The target is a KEOPS complex subunit from Candidatus Thermoplasmatota, or possibly one domain of it: MRSAVIEIEFEERKDLDIIFRSVKPEVEKEIPKTKVSIEKIDNKMMILRIESKDTSSLRAACNSFLRWIETARSVKEVIEVEDN

The starting binder is an antibody Fv: VH: DVQLQESGPSLVKPSQTLSLTCSVTGDSIDDDQLSWIRKFPGNRLEYMGYVYSPYDNDYNPSLKSRISITRDTSKNQYYLDLNSVTTEDTATYYCANESNGYWGQGTLVTVSA VL: DIVLTQSPATLSVTPGNSVSLSCRASQSISSLLHWYQQKSHESPRLLIKAASRLVSGIPSRFSGSGSGTDFTLSINSVETEDFGMYFCQQILGFNKTFGGGTKLEIK

This is the structural model for those sequences.
């Protein structure tokens, strides 16, 4: 078993909430050979726990979730500018 | 305004299944992660496991063969089933919301012949 | 499993003095440690999140520090209401283990 924990600190609670809500559904899906947990702490930190059977599955899962997090941040920024 | 309350039998015989309910009032449990923790005589705390969804849950390895933690979002309830209990399972059982750190009042369960 | 070792097991203190409680992890857990207080006949109460983040409503005389494997809960000017058990909990892994506790009692 191989594991990783990804800690992400946010300056704004609203950004944390937006990203958490965007990523949580992906955690709730069945992922072969992989277990994932996501948690918010103190409205400022998000913790993503990933445990996989082997290194390649772990790396794939980490990359997938980091990409989802980056995509959610980009969409949020565009929406805020257009609502101005 | 969120409250947690454990309920269930206070006495269970060895080899039986210990079944407890955690009832949540205030908010819906759809987005909350709940854990069960027990406190043995002598003030030792043991994390038993948590549940969020069918694919986001885990159990203490020492209990994995005989524990089940489930939820029913329509009733705002969580459940603990611990199979094949022995006197070593005598403890105060707590449910806790991991999102906000609130714990129930605890319920003492004694396992005795 | 990640083992948390709390020391001392019992700490006797006169109200008004300051104390420090230790929690040591068997491996690095970054800053992913919670501190709880449990008074007699009460449920545990969360004091500190993620090593150093004071929970809203907890008196500012409580503070937490440390990262990696060594963590400290400090109580400045202990009050009579502070006596009881203190537990640390690591939240790095899926199995969020607790320390054995430190009893804070009146000297």
């Amino acid at each position: 078993m191989r594991s990783a924990v990804i800690e992400i600190e946010f300056e704004e609670r609203k950004d944390l909430d937006i990203i958490f809500r965007s990523v949580k559904p992906e955690v709730e899906k069945e992922i072969p050979k992989t277990k994932v947990s996501i948690e918010k702490i103190d409205n400022k930190m998000m913790i993503l726990r990933i445990e996989s059977k082997d290194t390649s599955s772990l790396r794939a899962a980490c990359n997938s979730f980091l990409r989802w997090i980056e995509t959610a941040r980009s969409v949020k920024e565009v929406i805020e500018v257009e609502d101005n | 305004d969120v409250q947690l309350q454990e309920s269930g039998p206070s006495l269970v015989k060895p080899s039986q299944t210990l079944s407890l309910t955690c009832s949540v009032t205030g908010d819906s449990i759809d987005d909350d992660q709940l854990s069960w923790i027990r406190k043995f005589p002598g003030n030792r705390l043991e994390y038993m496991g948590y549940v969020y969804s069918p694919y986001d849950n885990d159990y203490n390895p020492s209990l994995k063969s005989r524990i089940s933690i489930t939820r029913d979002t329509s009733k705002n309830q969580y459940y603990l089933d611990l199979n094949s209990v022995t006197t070593e399972d005598t403890a105060t059982y707590y449910c806790a919301n991991e999102s906000n750190g609130y714990w129930g009042q605890g319920t003492l369960v004694t396992v005795s012949a | 499993d990640i083992v948390l070792t709390q020391s001392p097991a019992t700490l006797s203190v006169t109200p008004g003095n300051s104390v420090s409680l230790s929690c040591r992890a068997s491996q690095s857990i970054s800053s992913l440690l919670h501190w709880y207080q449990q008074k007699s006949h009460e449920s545990p109460r969360l004091l500190i999140k993620a090593a150093s983040r004071l929970v809203s409503g907890i008196p500012s005389r409580f503070s937490g520090s440390g990262s990696g494997t060594d963590f400290t809960l400090s109580i400045n000017s202990v009050e009579t209401e502070d006596f009881g058990m203190y537990f640390c909990q690591q939240i790095l892994g899926f199995n969020k283990t607790f320390g054995g506790g430190t009893k804070l009692e009146i000297k």

The site spans a helix bearing F20, K24, V27 and E28, the loop that follows it, and strands carrying E7, E9, K35 to I41, I47 and R49. Binder residues are prefixed VH or VL and numbered sequentially along each chain; unprefixed residues belong to the target. All structures and binding effects described here are computed, not measured.

Round 1 tests VL F94L in CDR-L3, where the phenylalanine lies across K35, V36, S37 and R49. The mutation is disfavored by the calculation, and the starting design remains the running best. Leucine reaches only R49, which suggests that a broad ring is needed to cover this stretch of sheet.

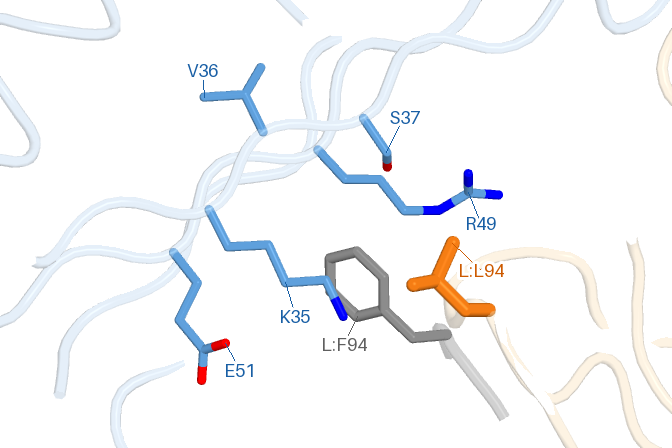
VL F94L beside K35, V36, S37 and R49, with the old side chain in gray, the new one in orange and target residues in blue. These views use one predicted model apiece and draw its polar contacts as dashes; only those that persist from model to model count as bonds in the text.

In round 2, VL S31N replaces a CDR-L1 serine that has no steady target contact. The prediction is essentially unchanged, and serine stays. Asparagine only grazes E7 and M45, probably too lightly to matter.

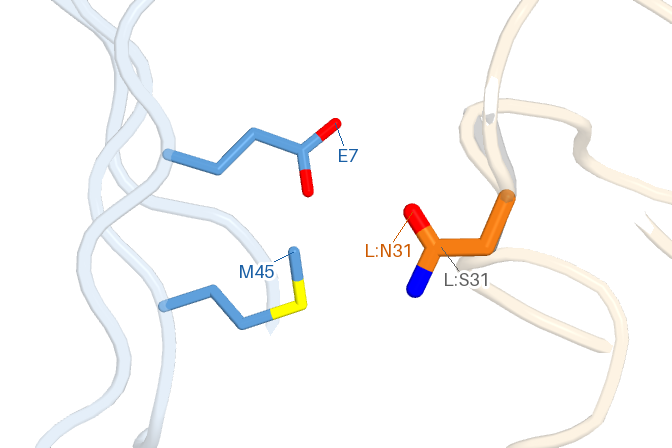
VL S31N with target residues E7 and M45.

Round 3 introduces VH Y55R in CDR-H2, where the tyrosine rests against E28, K29 and E30. This is predicted to improve binding and becomes the running best. Arginine lies against E30 and forms a salt bridge with it, so the gain plausibly comes from bringing a positive charge to an acidic loop.

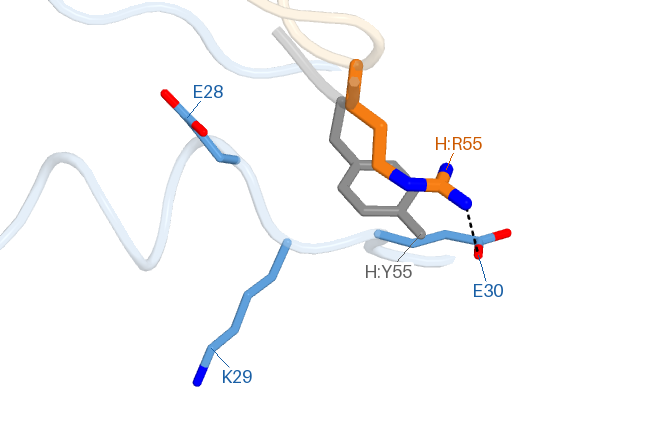
VH Y55R with target residues E28, K29 and E30.

VH D31G, in round 4, removes a CDR-H1 side chain that has no steady contact at this stage. The design comes out about level and is not carried forward. The pose shifts: the glycine backbone hydrogen-bonds to K40 and VH D32 pairs with the same lysine, but the salt bridges from VH R55 to E30 and VH D58 to K35 disappear. These gains and losses may cancel.

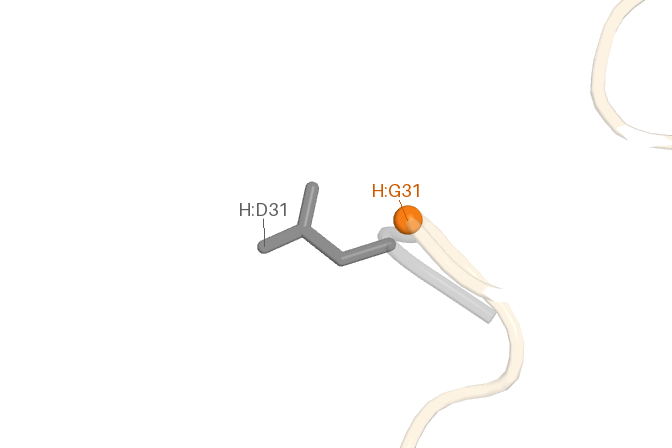
VH D31G, with the old binder laid onto the new pose and no target residue close enough to be drawn.

Round 5 makes VL R53K in CDR-L2. The arginine forms salt bridges with E9 and D42 and touches M45, but also sits near the like charge of K76. The result is a predicted gain, and the mutation joins the running best. Lysine keeps the bridge to E9 and is clear of K76, while VH D31 gains a bridge to K24 and VH Q33 a hydrogen bond to S37. A smaller side chain may relieve repulsion and let the Fv seat better.

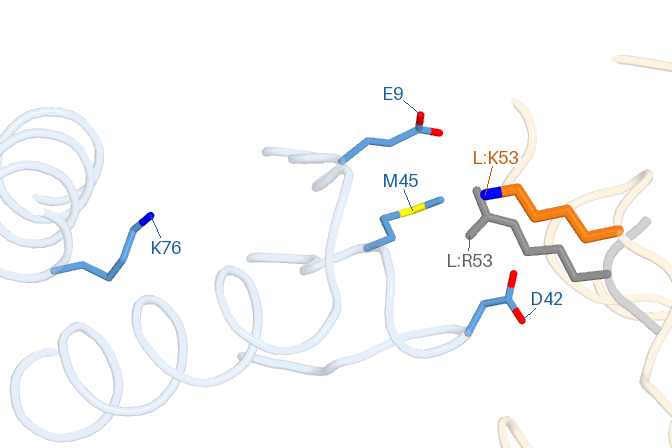
VL R53K with target residues E9, D42, M45 and K76.

Round 6 examines VL G93L, at a CDR-L3 glycine whose backbone hydrogen-bonds to R49. The calculation strongly disfavors it, and glycine is retained. Leucine touches V81, but the bond to R49 is lost, as are those from VH Q33 and VH Y50 to S37. A side chain here probably disturbs the close fit of the loop.

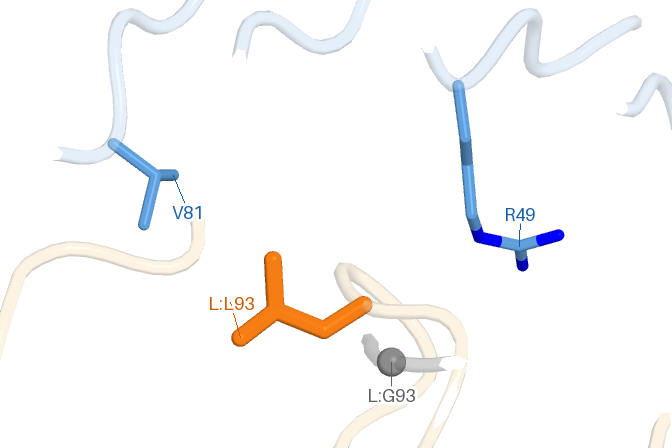
VL G93L with target residues R49 and V81.

In round 7, VH D56W replaces a CDR-H2 aspartate that contacts V27 and hydrogen-bonds to S37 and the backbone of I38. The variant comes out behind in the prediction and is dropped. Tryptophan lies against V27 and E28 and bonds to the V27 backbone, but gives up the bonds to S37 and I38. Added bulk apparently cannot replace a short polar link to the strand.

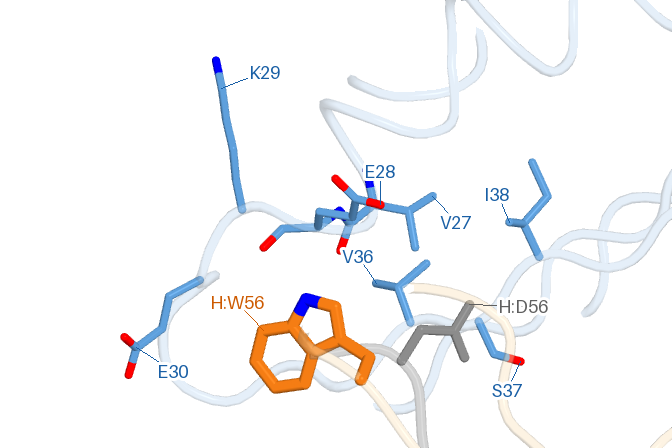
VH D56W with target residues V27, E28, S37 and I38.

Round 8 tests VL K49N, at a framework lysine that forms a salt bridge with D42. A large predicted loss follows, so lysine stays. Asparagine touches I41 and hydrogen-bonds to D42, but a neutral amide seems a poor substitute for the charge pair. Several VH contacts, including bonds to S37, are also lost.

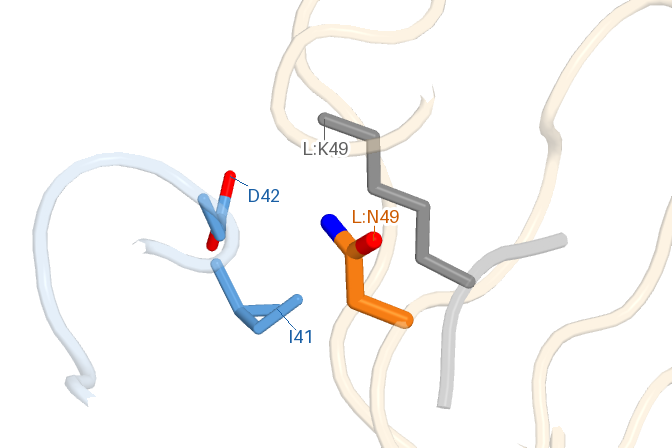
VL K49N with target residues I41 and D42.

Round 9 returns to the glycine whose backbone binds R49, with VL G93T. This is predicted to impair binding severely and is discarded. Threonine only brushes R49, and the hydrogen bond is again absent. Since a polar and a hydrophobic replacement fare alike, the position likely needs glycine's small size or backbone freedom.

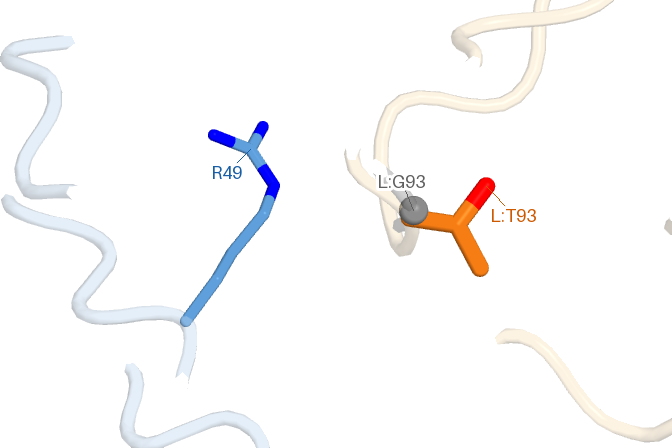
VL G93T with target residue R49.

Round 10 makes VH D31N. In the current running best, this aspartate touches F20 and forms salt bridges with R21, K24 and K40. The mutation is disfavored by the calculation and is not kept. Asparagine retains only a contact with R21, suggesting that negative charge is useful against this basic patch in the present pose.

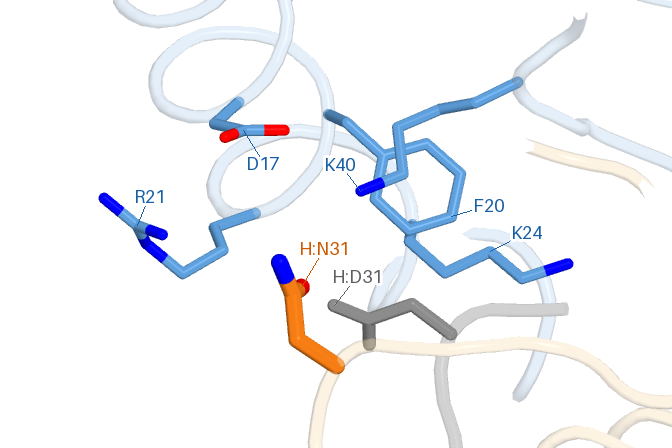
VH D31N with target residues F20, R21, K24 and K40.

VH S99K, in round 11, replaces a CDR-H3 serine that hydrogen-bonds to E39. It comes out behind in the prediction, leaving the running best unchanged. Despite its complementary charge, lysine finds no steady partner, and VH D31 loses its contacts with the helix. The side chain may be too long to engage E39 from here.

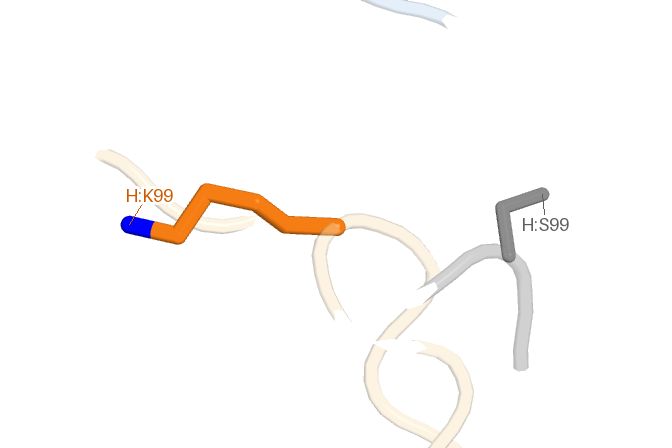
VH S99K, with the old binder laid onto the new pose and no target residue close enough to be drawn.

Round 12 introduces VH Y52F in CDR-H2. The tyrosine sits against F20, K24 and I38 and hydrogen-bonds to K24. The calculation favors the mutation, which enters the running best. Phenylalanine keeps the same packing without the hydrogen bond, and VH D31 loses its bridge to K40. The contacts do not explain the gain, though a hydroxyl may be costly to bury in these largely nonpolar surroundings.

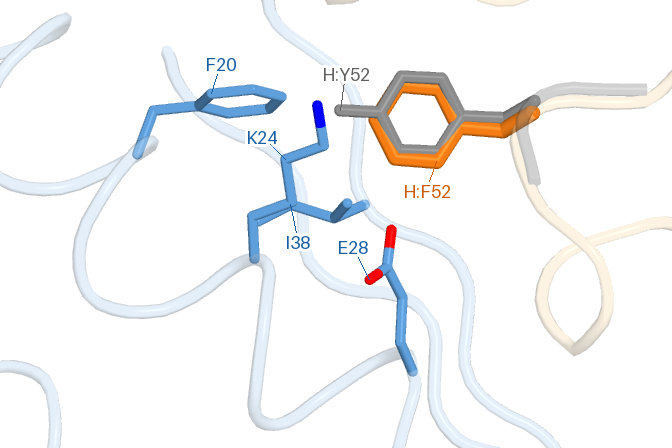
VH Y52F with target residues F20, K24, E28 and I38.

In round 13, VH N57K alters a CDR-H2 residue in only marginal contact with K35. There is no clear predicted gain or loss, and asparagine stays. Lysine makes no steady contact, consistent with a position that contributes little.

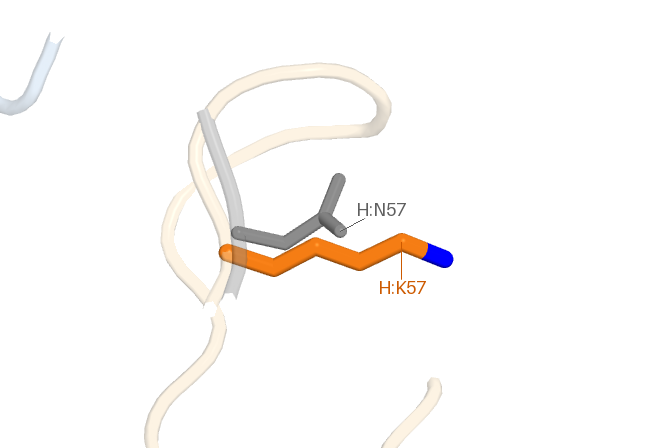
VH N57K, with no target residue close enough to be drawn.

Round 14 tests VL K53N, at a lysine that now bridges both E9 and D42. The design is roughly tied in the prediction, so lysine is retained. Asparagine loses the salt bridges but still touches D42 and hydrogen-bonds to K44. Charge thus appears dispensable here, and the earlier gain may have owed more to removing arginine than to adding lysine.

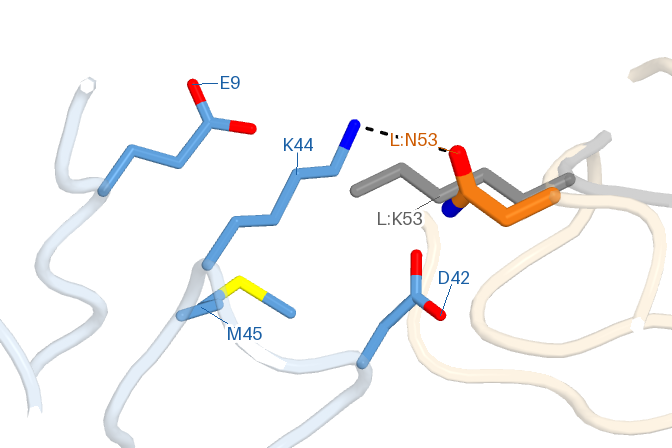
VL K53N with target residues E9, D42, K44 and M45.

Round 15 makes VH D56G, removing the side chain that contacts V27 and S37 and bonds to the I38 backbone. The outcome is a predicted loss, and the mutation is dropped. Glycine has no steady contact, and VH D31 and VH Q33 also lose interactions. Together with the tryptophan result, this suggests that aspartate helps hold the loop against the strand.

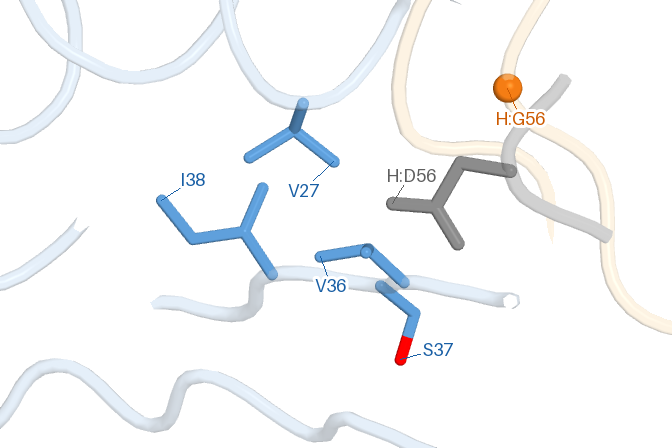
VH D56G with target residues V27, V36, S37 and I38.

Round 16 repeats VH D31N, now alongside VH F52, with the aspartate touching F20 and bridging K24. It is again predicted to impair binding and is not adopted. Asparagine keeps the F20 contact and hydrogen-bonds to K24, with no other contact changes, which points to the lost charge. Glycine was tolerated earlier, but at a stage when the aspartate had no steady partner.

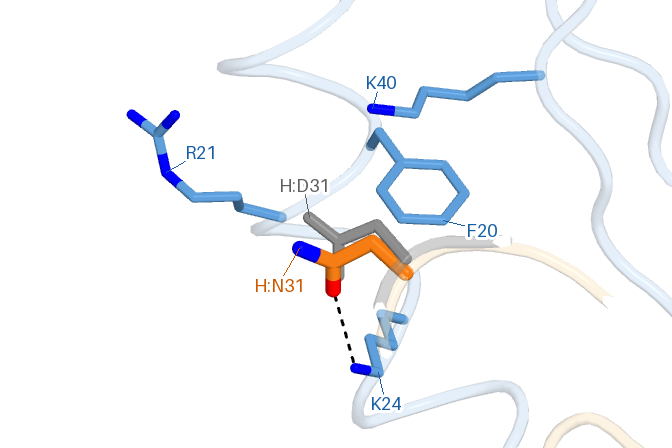
VH D31N with target residues F20, R21, K24 and K40.

In round 17, VL L32I replaces a CDR-L1 leucine that lies against E7 and I47. The calculation disfavors it, and leucine stays. Isoleucine touches the same residues, so the contacts leave the loss unexplained; branching closer to the backbone may fit less well.

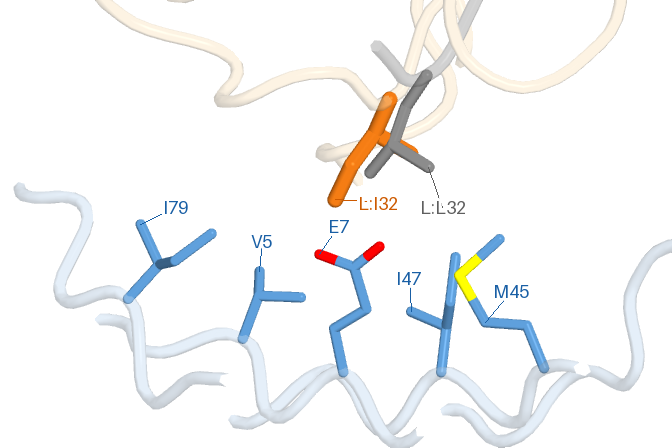
VL L32I with target residues V5, E7, M45 and I47.

Round 18 examines VH D30L, at a CDR-H1 aspartate that only skims K24. The prediction hardly moves, and the mutation is not kept. Leucine is just as peripheral, which probably explains why exchanging a charge for a hydrophobic group matters so little.

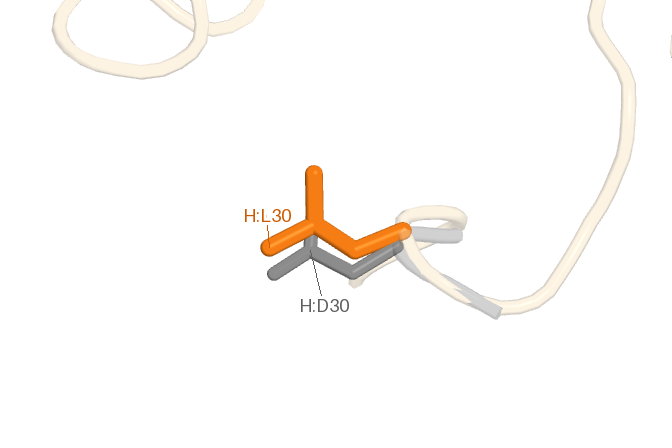
VH D30L, with no target residue close enough to be drawn.

The best design overall carries VH Y52F + VH Y55R + VL R53K and comes out far ahead of the start in the prediction, with a confidently modelled interface: VH: DVQLQESGPSLVKPSQTLSLTCSVTGDSIDDDQLSWIRKFPGNRLEYMGYVFSPRDNDYNPSLKSRISITRDTSKNQYYLDLNSVTTEDTATYYCANESNGYWGQGTLVTVSA VL: DIVLTQSPATLSVTPGNSVSLSCRASQSISSLLHWYQQKSHESPRLLIKAASKLVSGIPSRFSGSGSGTDFTLSINSVETEDFGMYFCQQILGFNKTFGGGTKLEIK

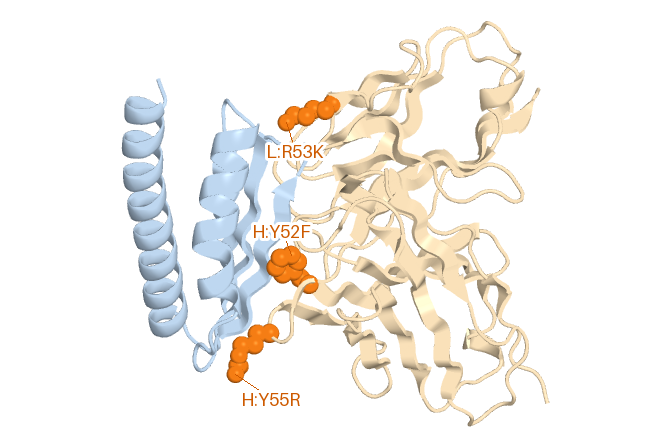
The final complex, with the target in pale blue, the binder in pale orange and the side chains that differ from the start as orange spheres.

Against this target, the predictions favor a binder that fits closely to the sheet and matches the charges around it. CDR-L3 carries the sheet contact through backbone hydrogen bonds from VL I91, VL L92 and VL G93 to R49, with glycine preferred at VL 93 and an aromatic ring at VL 94. Nearby, VL 32 prefers leucine against I47. On the helix side, the calculation favors phenylalanine at VH 52 against F20, K24 and I38, and short polar residues linking to the strand: aspartate at VH 56 and serine at VH 99.

The favored charges are lysine at VL 49 for D42, arginine at VH 55 for E30, and aspartate at VH 31 for K24. VL 53 takes lysine or asparagine in preference to arginine, while VH 30, VH 57 and VL 31 are indifferent to the substitutions tried. The predictions argue against adding a side chain at VL 93, neutralizing VL 49 or an engaged VH 31, shrinking VL 94, lengthening VH 99, and making VH 56 either bulky or bare.